# Mutating a nanobody against a Pseudomonadaceae universal stress protein

The target was a universal stress protein from Pseudomonadaceae, possibly a single domain of it.

Target sequence: MYQRILLAIDGAAQSPRIIATAGELARCNGAQVHVVCAVDRAFAMPRQDVLEYPPAEQEQNEAQALVDEAVAQLQPCSASGAVVAGDPARAILREAERLGCDLIVIGHRHLGRIERLLDPSVGQRVIERAPCPVLVEVRE

Starting nanobody (VHH), numbered sequentially along the chain: QVQLVESGGGLVQVGGSLRLSCVVSGSISSNYWEGWYRQAPGKRREMVADIESDGSADYAGSVKGRFTISRDNAKKTSYLQMNNVKPEDTGVYYCRLYQSGAYWGQGTQVTVSS

The two are predicted to dock like this:
């Protein structure tokens, strides 16, 4: 029985289905949902004295808007959200542990395309390292 | 069974430097990564830095440019080089190992004095 669900979204428009899946699991279990979007540290790495503002700030703002939209769509479930920086797989796993999550939900876009089998996808790295079950929503 | 032992903590003057070490022993998967966390009195434990086996690292914004995390895979040891320390860096520093679970050291005290 799940009590704390981490919903990991990427920085692109999400399928309503992954949000609906997380919400249904939360409702069935009386669980909280935490929405996380990880932004790439290479683009979101502001320097105090030298700023590359437009790309880093824009990526952060776009990610925050997606997180806020997902949290809103999860109503009336208890939900919160955050944008986190760094390597996406490590960031997702750190956030899941920080919050004591007992389920991680990711979409198939985290799995990458099959023709790129030489580089593990974010989803594959999360699955290999997760301290809890991982649910992959493959439907669009 | 995994054990983590931190060392190198102590008293350091503002603007000074200190190097922390964390030695990992026990059964470790090839897919692990390491991190350093700290906890100031009355505050929550916070991430300082983490590092993959290939050297890829992430840092908290408050320490970026001042602290450097590194690892020696052969010695199963991670290092946190703390430069230009500030009073707000005072706290207990914990090393952390990530694999199919989480493991913590017992912590080492760092105190920054003026």
């Amino acid at each position: 029985m799940y009590q704390r669900i981490l919903l990991a979204i990427d920085g692109a428009a999400q399928s309503p289905r992954i949000i609906a899946t997380a919400g249904e699991l939360a409702r069935c279990n009386g669980a909280q949902v935490h929405v996380v979007c990880a932004v790439d540290r290479a683009f979101a790495m502001p320097r105090q004295d030298v700023l590359e503002y437009p790309p880093a700030e824009q990526e952060q703002n776009e990610a925050q808007a997606l997180v806020d939209e997902a949290v809103a769509q999860l109503q009336p479930c208890s939900a919160s959200g955050a944008v986190v920086a760094g390597d996406p797989a490590r960031a997702i796993l750190r956030e899941a542990e920080r919050l004591g999550c007992d389920l991680i939900v990711i979409g198939h876009r985290h799995l990458g395309r099959i023709e790129r089998l030489l580089d593990p996808s974010v989803g594959q790295r999360v699955i290999e390292r997760a301290p809890c079950p991982v649910l992959v929503e493959v439907r669009e | 069974q995994v054990q983590l032992v931190e060392s190198g903590g102590g008293l350091v003057q503002v603007g000074g430097s200190l190097r922390l070490s964390c030695v990992v022993s026990g059964s470790i998967s090839s897919n692990y990564w390491e991190g350093w966390y700290r906890q100031a009195p009355g505050k929550r434990r916070e991430m300082v830095a983490d590092i993959e086996s290939d050297g890829s690292a992430d840092y908290a914004g408050s320490v970026k440019g001042r602290f450097t995390i590194s690892r020696d895979n052969a010695k199963k040891t991670s290092y946190l080089q703390m430069n230009n320390v500030k009073p707000e860096d005072t706290g207990v520093y914990y090393c952390r190992l990530y694999q199919s679970g989480a493991y913590w050291g017992q912590g080492t005290q760092v105190t920054v004095s003026s």

Every structure and outcome here came from computational prediction, not from laboratory measurement.

## 1. E52→V + D58→Y

The first candidate replaced the binder's acidic E52 and D58, both in CDR2. The starting design had no reliable pose, so their contacts were unknown.

With E52→V + D58→Y in place, the binder appeared to underperform the start in the prediction. It also lacked a dependable pose, leaving no contacts to explain the decline, and both mutations were dropped.

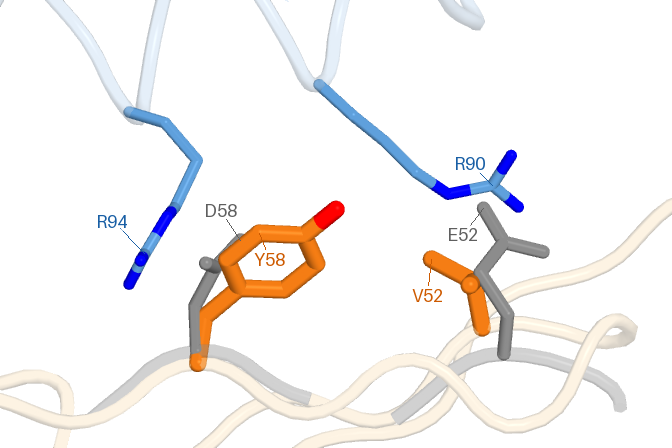
E52→V + D58→Y near target R90 and R94, with the old binder laid onto the new pose, old side chains gray, new ones orange and target residues blue. Here and below, any dashes link polar atoms that lie close in one sampled model; the text follows the consensus of the predictions, so the two can differ.

## 2. N31→H

The binder's N31, in CDR1, likewise had no known partner.

N31→H likely made the binder neither tighter nor looser than the start, by prediction. The histidine rested against target E128, and its backbone hydrogen-bonded to target R129. These contacts brought no clear advantage, so N31 stayed.

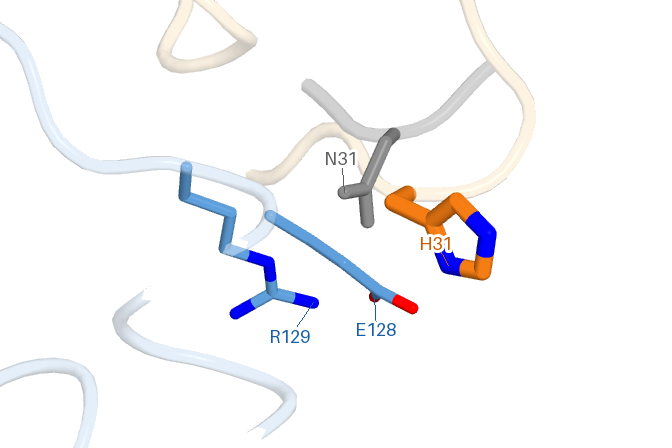
N31→H with target E128 and R129.

## 3. Y98→M

This candidate exchanged the binder's aromatic Y98, in CDR3 and still without assigned contacts, for a flexible methionine.

When Y98→M was applied, predicted binding went down. No convincing pose emerged, so any role for the lost ring was conjecture. The mutation was discarded.

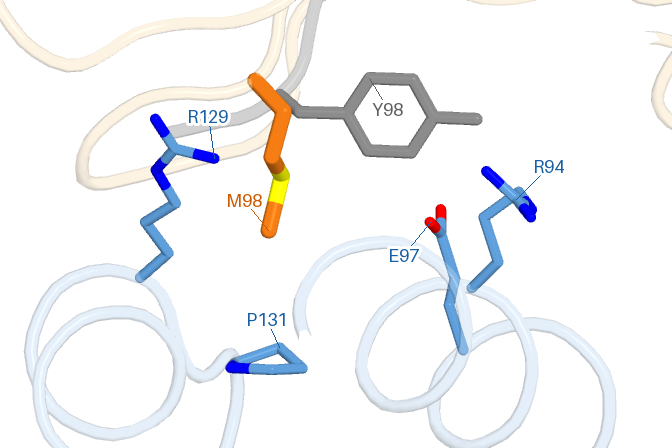
Y98→M near target R94, E97, R129 and P131.

## 4. E52→D + Y98→W

Still on the unplaced starting design, this candidate shortened the acid at binder position 52 and enlarged the ring at 98.

E52→D + Y98→W greatly improved predicted binding and became the best design so far. D52 formed salt bridges with the target's helical R90 and R129 and packed against R90, though it lay near the like-charged target D87. W98 leaned on target R129. Carboxylates complement arginine's charge and an indole offers it a broad packing face, so either mutation, or both, could have been responsible.

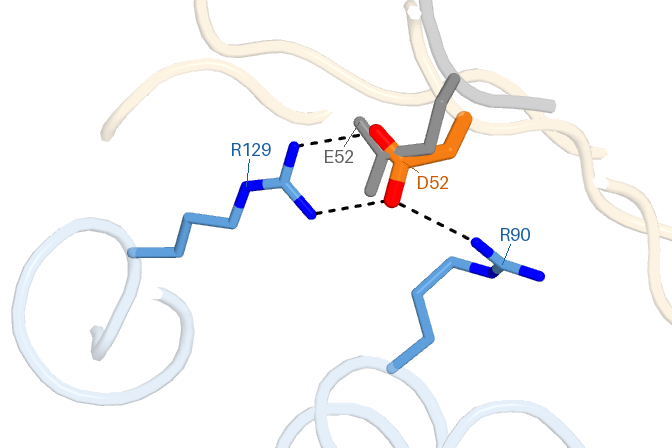
E52→D with target R90 and R129.

## 5. D58→Q

The binder's D58 now formed salt bridges with target R41, R90 and R94, packed against G86 and hydrogen-bonded to the backbone of D87.

With D58→Q in place, the binder appeared to fall far short of the best design so far in the prediction. The pose became unreliable. Glutamine is longer and neutral, which suggested that this arginine cluster needed a compact negative charge. D58 was retained.

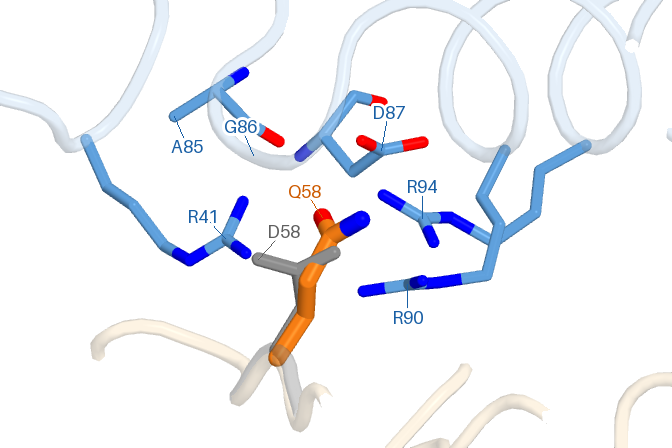
D58→Q laid onto the earlier design's pose, near target R41, D87, R90 and R94.

## 6. S29→P + S100→R

Neither the binder's S29, in CDR1, nor its S100, in CDR3, touched the target consistently.

S29→P + S100→R likely made a tighter binder, by prediction, and both were carried forward. P29 made no stable contact. R100 hydrogen-bonded to the backbone of target I127, E128 and A130, packed along E128 through A130, and paired backbone to backbone with R129. Arginine suits the carbonyls exposed where a helix ends, as it did here.

Elsewhere, the backbone of binder N31 gained a hydrogen bond to target R129, while binder D52 no longer packed on target R90 or crowded D87. R100 looked the likelier contributor, but proline could have helped by stiffening CDR1.

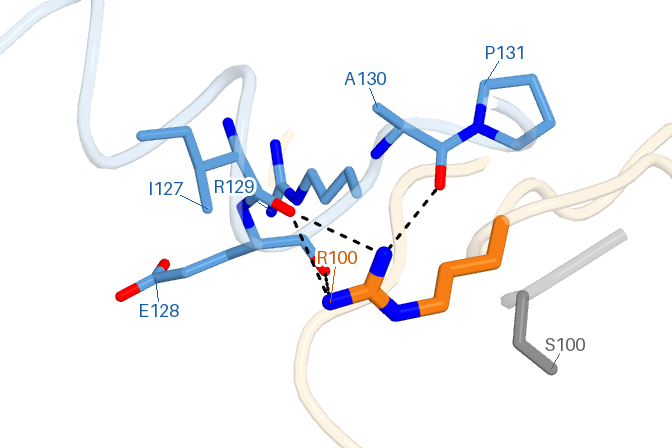
S100→R with target I127, E128, R129, A130 and P131.

## 7. D52→G

The binder's D52 held salt bridges with target R90 and R129.

When D52→G was applied, predicted binding fell. Glycine only grazed target R90, and losing the charge pairing probably explained the drop. D52 stayed.

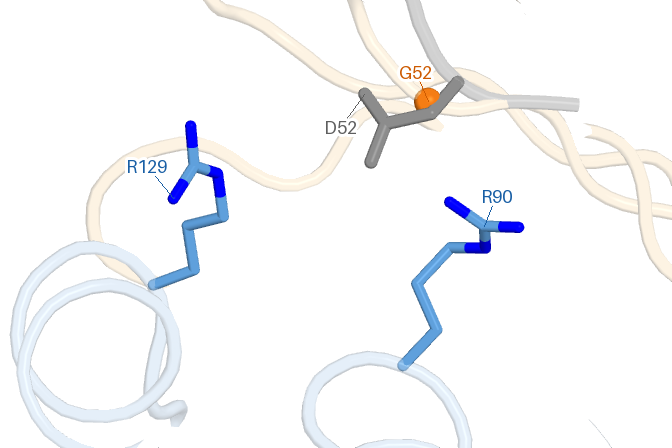
D52→G with target R90 and R129.

## 8. D58→S

This candidate put a small hydroxyl at binder position 58, where aspartate engaged target R41, R90, R94, G86 and D87.

D58→S severely impaired predicted binding and was rejected. Serine hydrogen-bonded to target R90 and the D87 backbone but could form no salt bridges. Binder D50 gained packing on target R90, while binder R100 lost its hydrogen bond to target I127 and its packing on E128. With both a longer and a shorter neutral residue faring badly, charge seemed to be what position 58 supplied.

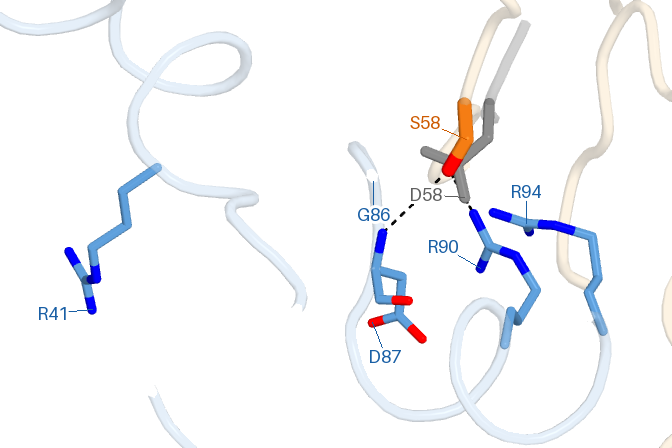
D58→S with target R41, G86, D87, R90 and R94.

## 9. W33→D + D50→Y

The binder's W33, in CDR1, lay against target R90, L93 and R129. Its D50, in CDR2, formed salt bridges with target R90 and R94.

With W33→D + D50→Y in place, the binder was predicted to trail the best design so far by a wide margin. No trustworthy pose remained, and neither mutation was kept. Trading the places of a ring and an acid preserved net charge, so their location presumably mattered, though the two effects could not be separated.

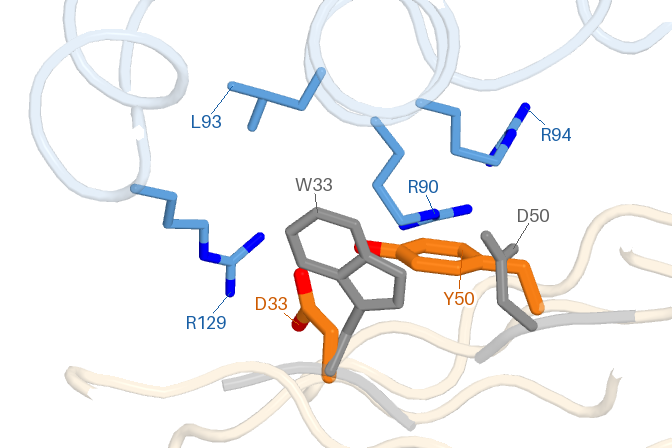
W33→D + D50→Y laid onto the earlier design's pose, near target R90, L93, R94 and R129.

## 10. N31→Q + R100→V

The binder's N31 hydrogen-bonded to target E128 and R129 and packed on R129, while its R100 gripped the target backbone from I127 to A130.

N31→Q + R100→V likely made a much looser binder, by prediction, and was set aside. Q31 merely brushed target R129, and V100 had no lasting contact. Valine's side chain cannot donate hydrogen bonds, and the longer glutamine may have overshot its partners. Either could have driven the loss.

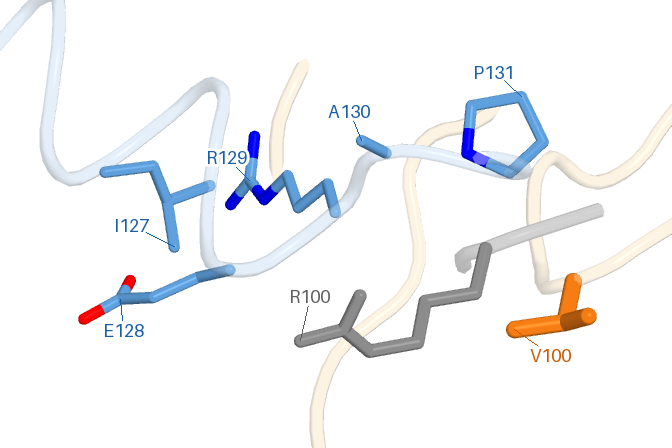
R100→V near target I127, E128, R129, A130 and P131.

## 11. S56→D + A102→R

The binder's S56, in CDR2, hydrogen-bonded to target R41 and R90. Its A102, in CDR3, scarcely reached target E97.

When S56→D + A102→R was applied, predicted binding dropped sharply, so neither was adopted. Yet D56 formed salt bridges with target R41 and R90, and R102 paired with target E97, packed on P131 and hydrogen-bonded to its backbone. Binder W33 also gained packing on target A89 and R125.

However, binder N31 lost a hydrogen bond to target R129, D52 lost its salt bridge to that arginine, and D58 left target G86. The new pairings may have pulled the binder out of register, though the contacts did not fully explain so large a fall.

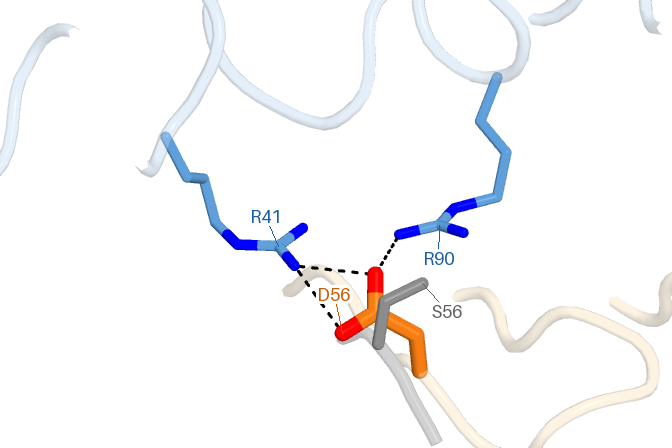
S56→D with target R41 and R90.

## 12. G101→S

The binder's G101, in CDR3, had no persistent contact with the target.

G101→S improved predicted binding, giving a new best design so far. Serine made no persistent contact either, so the contacts offered no explanation. Being less flexible than glycine, it may have steadied the loop beside R100.

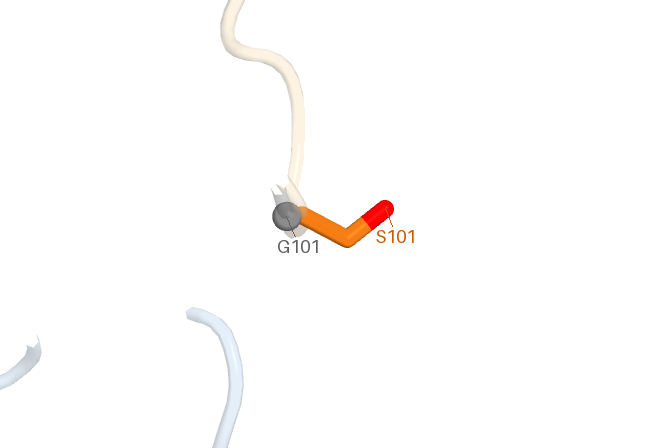
G101→S, with no target residue close enough to draw.

## 13. W33→Y + D58→Q

The binder's W33 still packed on target R90, L93 and R129, and its D58 still bridged target R41, R90 and R94.

With W33→Y + D58→Q in place, the binder appeared much weaker in the prediction than the best design so far. It had no credible pose and was dropped. D58→Q alone had already done similar damage, so little could be inferred about the smaller ring at 33.

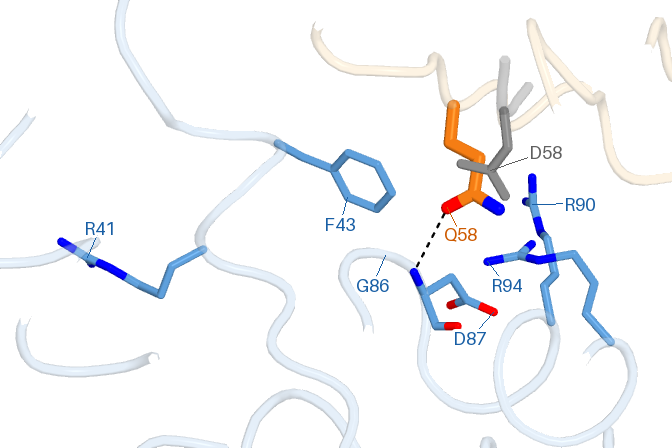
D58→Q near target R41, F43, G86, D87, R90 and R94.

## 14. R96→H

The binder's R96, in CDR3, formed a salt bridge with target E97.

R96→H likely left the binder about as tight as the best design so far, by prediction. The shorter, mostly neutral histidine hardly reached target E97, suggesting that this bridge contributed little. With no gain, R96 stayed.

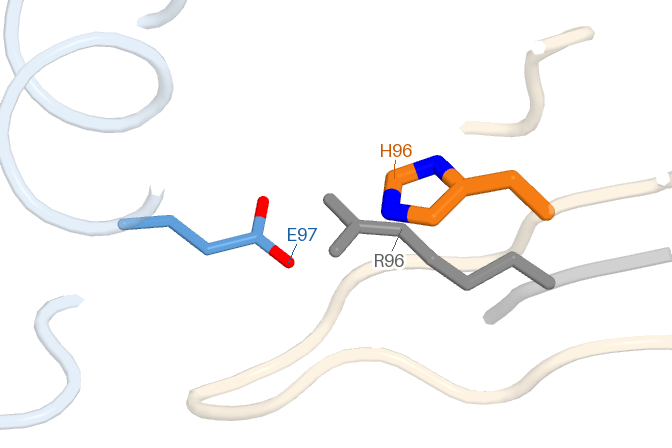
R96→H with target E97.

## 15. Y32→G + D50→Q

The binder's Y32, in CDR1, only skimmed target R129, while its D50 paired with target R90 and R94.

When Y32→G + D50→Q was applied, predicted binding went far down, and both mutations were rejected. The pose again became uncertain. Losing the charge at 50 was a plausible cause, consistent with candidate 9, but glycine could also have loosened CDR1.

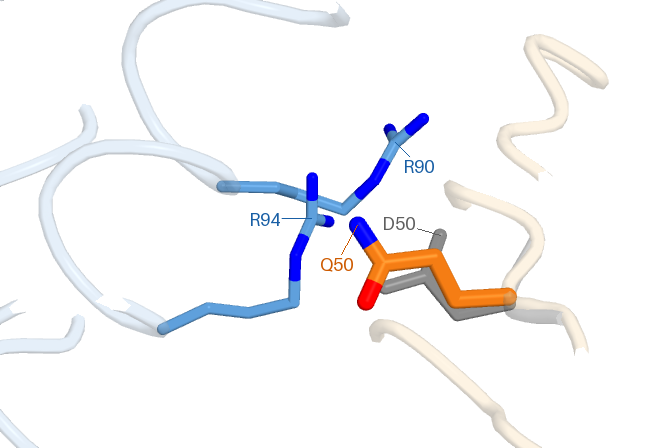
D50→Q laid onto the earlier design's pose, near target R90 and R94.

## What the target asked of a binder

The best design overall was candidate 12, carrying S29→P + E52→D + Y98→W + S100→R + G101→S. Its predicted binding far exceeded the start's, and its interface was modelled with moderate confidence.

Final sequence: QVQLVESGGGLVQVGGSLRLSCVVSGSIPSNYWEGWYRQAPGKRREMVADIDSDGSADYAGSVKGRFTISRDNAKKTSYLQMNNVKPEDTGVYYCRLWQRSAYWGQGTQVTVSS

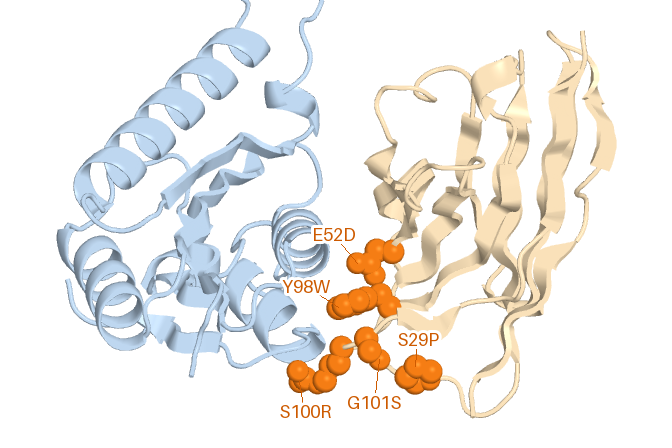
The final complex, with the target pale blue, the binder pale orange and side chains that differ from the start as orange spheres.

The predictions favored aspartates in the binder's CDR2 facing the target's helical arginines: D58 against R41, R90 and R94, D52 against R90 and R129, and D50 against R90 and R94. The evidence was strongest for D58 and clear for D52, whereas D50 was only changed alongside other residues.

Around this charged core, the favored design used large aromatics, with binder W33 on target R90, L93 and R129, and binder W98 on target E97 and P131 and hydrogen-bonded to the R129 backbone. The binder's N31, Q99 and R100 supplied hydrogen bonds around target E128 and R129, with arginine's long donor side chain suiting the helix end. Serine was preferred to glycine at binder position 101, while 96 tolerated histidine.

Above all, the predictions argued against neutralizing the CDR2 aspartates, and against adding charge pairs at the expense of existing contacts with target R129.